# Mutating a minibinder against a cupin domain-containing protein

The target is a cupin domain-containing protein from Gammaproteobacteria.

Target sequence: MKYSSELFLKGSEQERVKVDEGMFRQNLGFNDKLMLCRVNFETGSIGYTHAHPHSQVAYVESGAFDFTIGSETKRLVAGDCAYIPPNEQHGAVCIEAGVLLDIFSPVREDFLEDEDS

Starting binder sequence: SGEERELKRKRDAVRRKFYAVFREEAKRIARTGNEEEYQKFFDIYLRLNKAYAAGTPEGLEEQKRLLEEMRKFAKEADEKEKAQ

Co-folded model of the target and the binder:
């Protein structure tokens, strides 16, 4: 099956899916090869530490995050980014409420499969 | 396997409880600016993540120990803040 979003998406119209306490994800533009997600974090919320085969860039649109990749932690603020190689353990702690733009390649199929049962 | 699924369920449950406590401590640092205190919690959080990633019964026992350590420090931090 081939994944593809609409060509134009209005952020205000995209479903906010609760990922965990204080975290909400919107799936934005995607196809089989790439995906953009926008994730809203309340202060204190945690992007759980995990790994996946997808390459990922997390760009801080706003707020402040303590980002851990492998054994290294850095505080990132608006304009900063993290590059997460495939299968690298990573997580984030939100220190000041804000937004991450997460870019994946290839698509996070797991974010799309909940609509089919 | 059923054993792997049950172990994962237990590992996930303990991590969820830990992250619930840690979440409140991250909120506390935003209010207080106490970076030294936050770093204590963050060091425990990193150890928790390592124990979880091991995916073993021994890792699960370590998660439980770290949860208790986290709860102890969280109680102390809460008492300090209320005393101010």
């Amino acid at each position: 099956m081939k994944y593809s979003s609409e060509l134009f998406l209005k952020g205000s119209e995209q479903e906010r899916v609760k990922v965990d306490e204080g975290m909400f994800r919107q799936n934005l533009g995607f196809n089989d090869k790439l995906m953009l997600c926008r994730v809203n974090f309340e202060t204190g919320s945690i992007g759980y530490t995990h790994a996946h085969p997808h390459s990922q860039v997390a760009y801080v649109e706003s707020g402040a995050f303590d980002f851990t990749i492998g054994s290294e932690t850095k505080r990132l603020v608006a304009g900063d980014c993290a590059y997460i190689p495939p299968n690298e353990q990573h997580g984030a702690v939100c220190i000041e409420a804000g937004v991450l733009l997460d870019i994946f390649s290839p698509v996070r199929e797991d974010f799309l499969e909940d609509e089919d049962s | 396997s059923g054993e792997e699924r049950e172990l994962k369920r237990k590992r996930d449950a303990v991590r969820r409880k830990f992250y619930a406590v840690f979440r409140e401590e991250a909120k506390r640092i935003a209010r207080t600016g106490n970076e030294e205190e936050y770093q204590k919690f963050f060091d425990i959080y990193l150890r928790l993540n390592k124990a979880y990633a091991a995916g073993t019964p021994e890792g699960l026992e370590e998660q439980k120990r770290l949860l208790e350590e986290m709860r102890k420090f969280a109680k102390e931090a809460d008492e300090k803040e209320k005393a101010q």

All structures and effects on binding here are computed from models of the interface, not measured.

## Round 1: Y19→V

With Y19→V, the binder is predicted to be on par with the baseline, meaning the best design so far, here the starting one. Y19, on the binder's first helix, packs against the target's I46 and Y48, and valine reaches the same residues. A small hydrophobic side chain therefore seems sufficient here. The baseline keeps Y19.

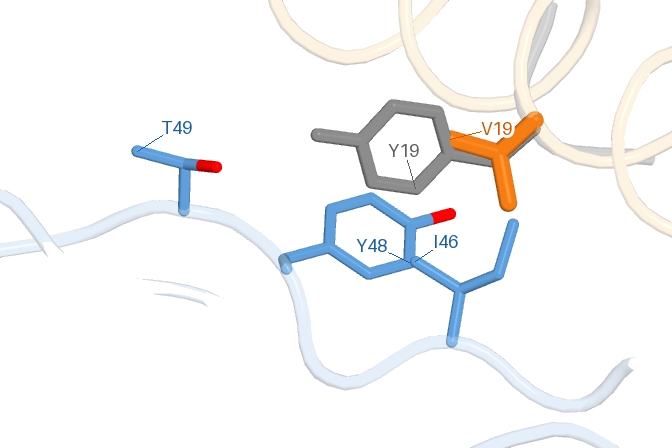
Y19→V beside target I46, Y48 and T49, with the old side chain in gray, the new one in orange and the target's residues in blue. In every panel, a dashed line is a polar contact in that particular model; the text follows the consensus of the predictions, so the two can differ.

## Round 2: R16→Y

In the R16→Y variant, the binder's predicted hold on the target is essentially unchanged. The arginine, on the first helix, only grazes target Y48, as does the tyrosine. With so little contact, trading a charge for a ring probably matters little. R16 stays.

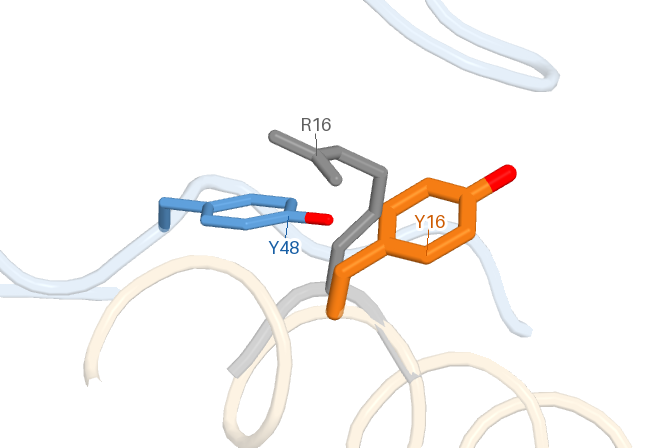
R16→Y beside target Y48.

## Round 3: R23→H and A26→V

Built from the baseline, the variant with R23→H and A26→V is predicted to be the stronger binder. Both positions lie on the first helix. R23 forms a salt bridge with target D20 and packs on E21 and G44. Histidine gives up the salt bridge, hydrogen-bonds to the backbone of target T43, and rests against G44 and S45.

A26 touches only target G44, whereas valine also reaches V93 and I95. Its extra methyl groups plausibly bury more of this hydrophobic strand surface, although the two mutations cannot be credited separately. Both enter the baseline.

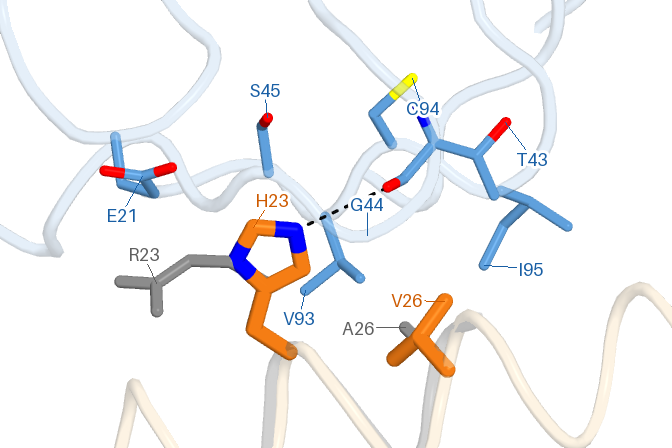
R23→H and A26→V with target E21, T43, G44, S45, V93, C94 and I95.

## Round 4: Y19→N and F42→N

Together, Y19→N and F42→N are predicted to be highly unfavorable for binding. In the baseline, Y19 covers target I46 and Y48, while F42, on the second helix, lies across target D66, T73 and V93. The variant cannot be placed reliably on the target, so its contacts are unknown. Small polar amides are probably poor substitutes for rings that cover nonpolar surface, but either mutation could be responsible. Neither is kept.

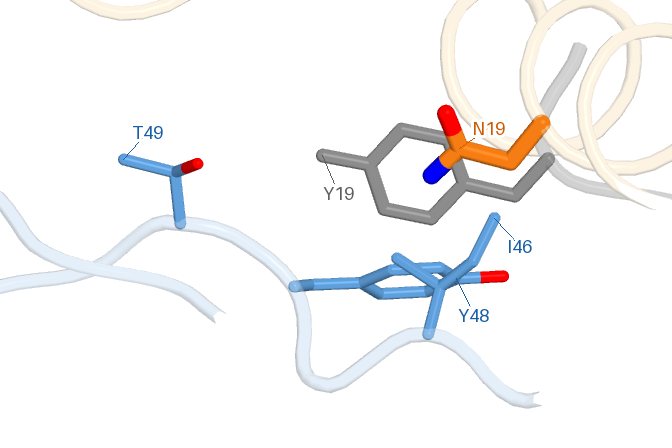
Y19→N beside target I46, Y48 and T49.

## Round 5: F22→Y

F22→Y likely makes a far poorer binder than the baseline. On the first helix, either ring packs against target I46 and V93, but in the variant the binder's F42 loses its contact with V93. The only chemical difference is a hydroxyl group, which may be costly to bury between hydrophobic side chains and may disturb the neighboring packing. F22 is retained.

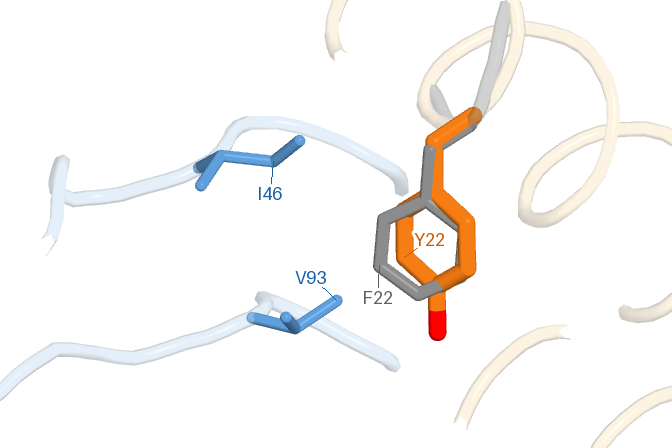
F22→Y beside target I46 and V93.

## Round 6: Y38→I and F42→E

With Y38→I and F42→E, the binder's modelled grip is much weaker. Y38, on the second helix, hydrogen-bonds to target D66 and packs against D66 and I95, next to the patch covered by F42. No dependable binding arrangement emerges for the variant. Isoleucine cannot supply that hydrogen bond, and glutamate would bring a negative charge close to target D66. Either could hurt, and the baseline stands.

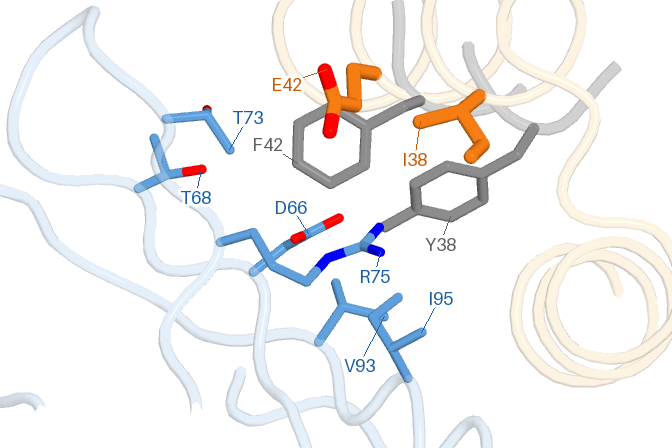
Y38→I and F42→E with target D66, T68, T73, R75, V93 and I95.

## Round 7: V26→K and F42→G

The variant carrying V26→K and F42→G is expected to be a much weaker binder than the baseline. Its position on the target is too uncertain to assign contacts. Lysine puts a long, charged chain where valine meets target G44, V93 and I95. Glycine removes the ring covering target D66, T73 and V93, and also tends to destabilize helices. Both are plausible causes, and both are discarded.

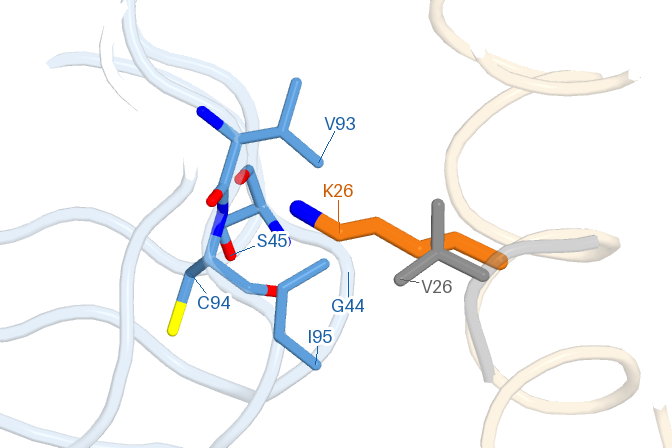
V26→K, with the variant laid onto the earlier design's pose, beside target G44, S45, V93, C94 and I95.

## Round 8: A53→I

A53→I is predicted to be favorable for binding. The alanine, on the second helix, makes no consistent contact with the target. Isoleucine reaches the target's loop residues T49 and Q89, although the binder's V26 slips off target V93. The gain probably comes from extending the interface, since even polar residues such as threonine and glutamine offer carbon atoms to pack against. I53 joins the baseline.

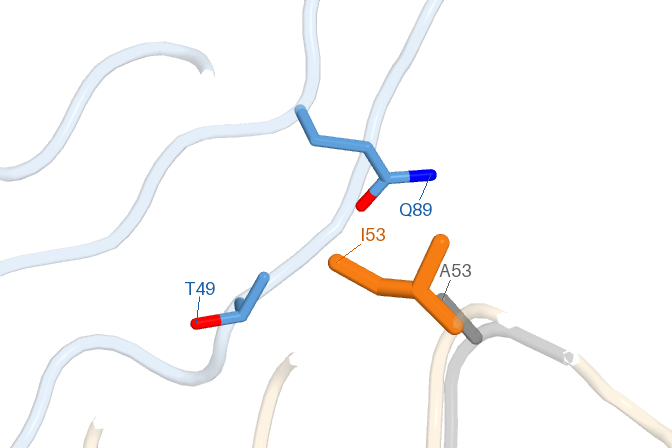
A53→I beside target T49 and Q89.

## Round 9: Y38→W

Y38→W in the binder likely gives far poorer binding than the baseline. Tryptophan still packs on target I95 but loses tyrosine's hydrogen bond and packing with D66. The binder's V26 shifts from target I95 to V93, and the salt bridge between binder E35 and target R75 disappears. The larger ring apparently cannot reproduce the placement of tyrosine's hydroxyl, and it seems to unsettle its neighbors. Y38 stays.

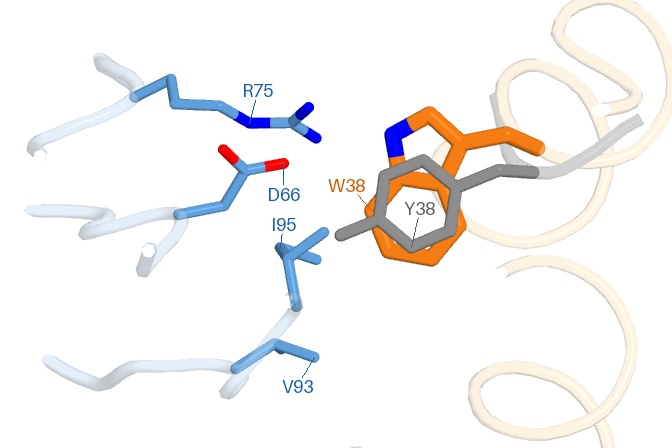
Y38→W with target D66, R75, V93 and I95.

## Round 10: E68→A

In the E68→A variant, the computed hold on the target is about the same. This position is on the binder's third helix, and neither side chain has a lasting contact with the target, which probably explains the indifference. The mutation is not carried forward.

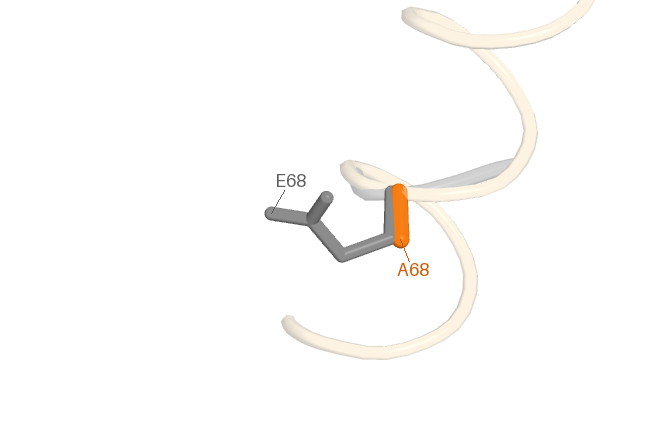
E68→A, with no target residue close enough to be drawn.

## Round 11: F42→L and I53→L

Made from the baseline, the variant with F42→L and I53→L is predicted to be the weaker binder. Where phenylalanine spans target D66, T73 and V93, leucine merely brushes D66. At binder position 53, leucine keeps isoleucine's contacts with target T49 and Q89. This points toward position 42, where hydrophobicity without a broad ring may be insufficient, though the paired mutations leave that unproven. Neither is adopted.

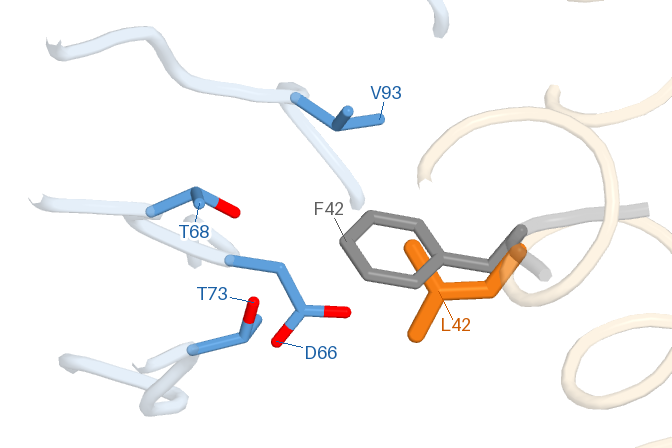
F42→L with target D66, T68, T73 and V93.

## Round 12: Y19→F and N49→T

The combination of Y19→F and N49→T is modelled as very unfavorable for binding. Phenylalanine preserves tyrosine's packing on target I46 and Y48. On the second helix, binder N49 hydrogen-bonds to target T49, whereas the shorter threonine only packs against it. Since valine is tolerated at position 19 without a hydroxyl, the lost hydrogen bond is the likelier cause, but Y19→F may contribute. The baseline keeps Y19 and N49.

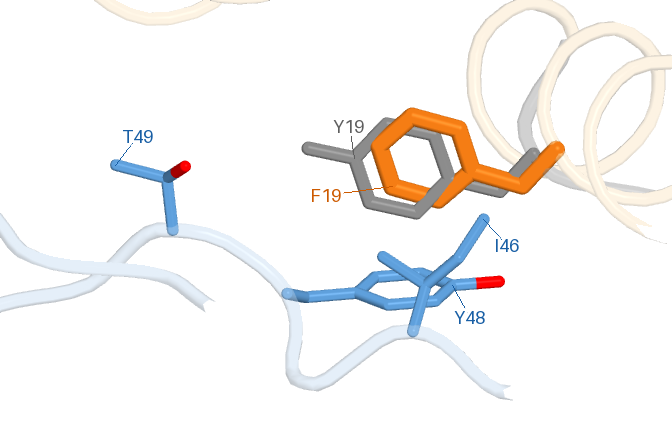
Y19→F beside target I46, Y48 and T49.

## Round 13: K17→E

With K17→E, the binder is likely level with the baseline. Although it lies on the first helix, this position makes no regular contact with the target as either lysine or glutamate. Even a charge reversal seems to go unnoticed there. K17 remains.

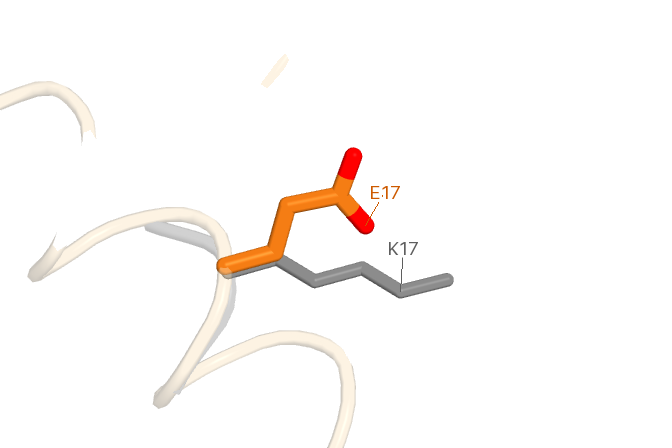
K17→E, with no target residue near enough to be shown.

## Round 14: I29→Y and F41→A

In the variant with I29→Y and F41→A, the binder's predicted hold is stronger. I29, on the first helix, has no stable target contact. Tyrosine hydrogen-bonds to target R75 and packs against R75 and I95, a setting that suits a nonpolar ring with a polar tip. Position 41, on the second helix, does not engage the target before or after.

Elsewhere, binder V26 regains target V93 and binder N49 adds packing on target T49. Binder H23 loses its contacts with target E21 and S45 and its hydrogen bond to T43. The new tyrosine is the most visible explanation for the gain, but removing the bulk of F41 may also help the helices settle. Both mutations pass into the baseline.

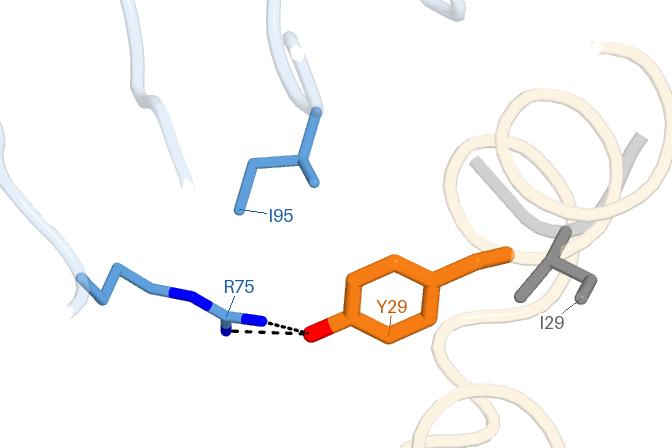
I29→Y beside target R75 and I95.

## Round 15: L46→V

The L46→V variant is predicted to bind neither more strongly nor more weakly than the baseline. The binder's L46, on the second helix, packs against target T68, and the shorter valine loses that contact. It evidently contributes little in the model. L46 is retained.

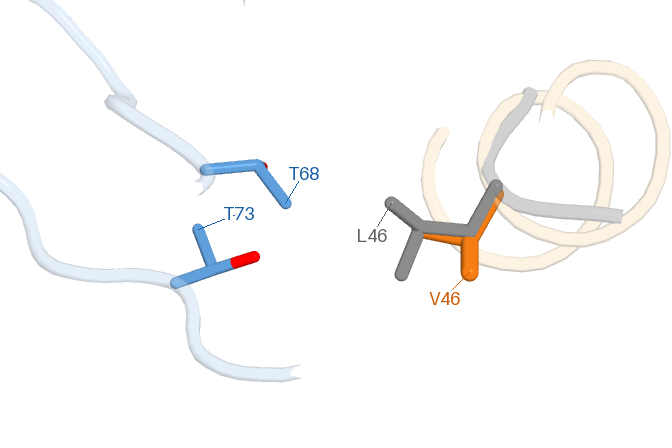
L46→V beside target T68 and T73.

## Round 16: Y19→W

Y19→W is computed to be strongly unfavorable for binding. Tryptophan still packs on target I46 and Y48, and binder Y45 gains a contact with I46. However, binder R15 loses both its packing on target Y48 and its hydrogen bond to the backbone of T49. Given that valine is tolerated, the problem is probably excess bulk displacing a useful neighbor. Y19 stays.

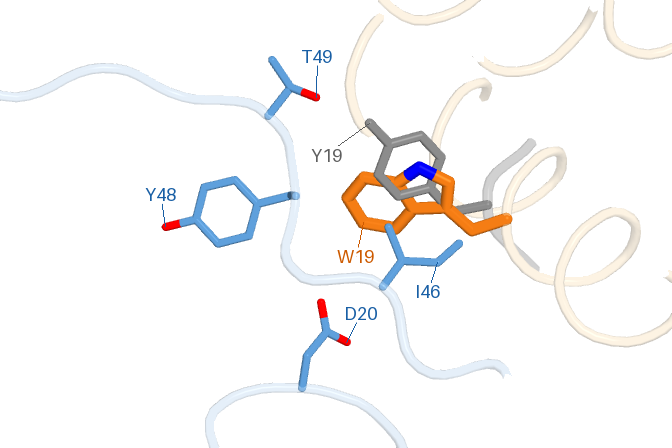
Y19→W with target D20, I46, Y48 and T49.

## The resulting design

The best design is the baseline established in round 14, carrying R23→H, A26→V, I29→Y, F41→A and A53→I. It is predicted to bind far better than the starting design, with a confidently modelled interface.

Final binder sequence: SGEERELKRKRDAVRRKFYAVFHEEVKRYARTGNEEEYQKAFDIYLRLNKAYIAGTPEGLEEQKRLLEEMRKFAKEADEKEKAQ

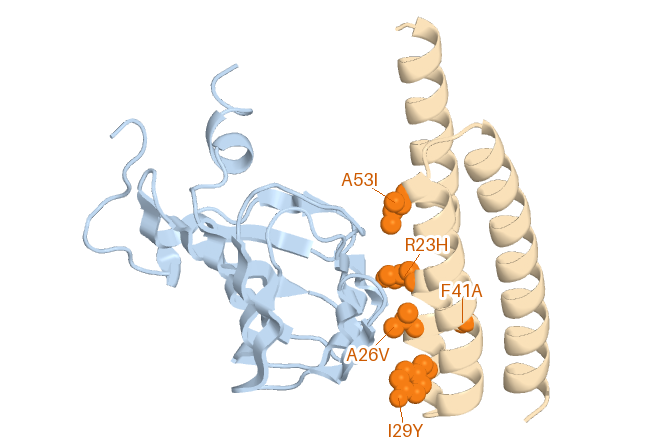
The whole final complex, with the target in pale blue, the binder in pale orange and the side chains that differ from the start as orange spheres.

## What this target wants from a binder

The predictions favor close hydrophobic packing over the target's strand residues I46, V93 and I95. The binder supplies it from two helices, through F22, V26, F42 and Y45. Position 22 prefers phenylalanine to tyrosine. Every variant replacing F42 is predicted to bind worse, although each also carries another mutation. Position 19 accepts tyrosine or valine against target I46 and Y48.

Around this center, the models favor well-placed polar groups. Binder Y38 hydrogen-bonds to target D66, Y29 and E35 engage target R75, and R15 and N49 hydrogen-bond to target T49. A larger hydrophobic side chain at binder position 53 helps too, with isoleucine resting on target Q89 in the final model.

Binder positions 16, 17, 46 and 68 tolerate the substitutions tried, though R16 does form a salt bridge with target D20 and a hydrogen bond to Y48 in the final model. The predictions argue against tryptophan at binder positions 19 and 38 and an added hydroxyl at 22. More tentatively, they disfavor small or charged replacements for F42, lysine at 26, and giving up the hydrogen bond from N49.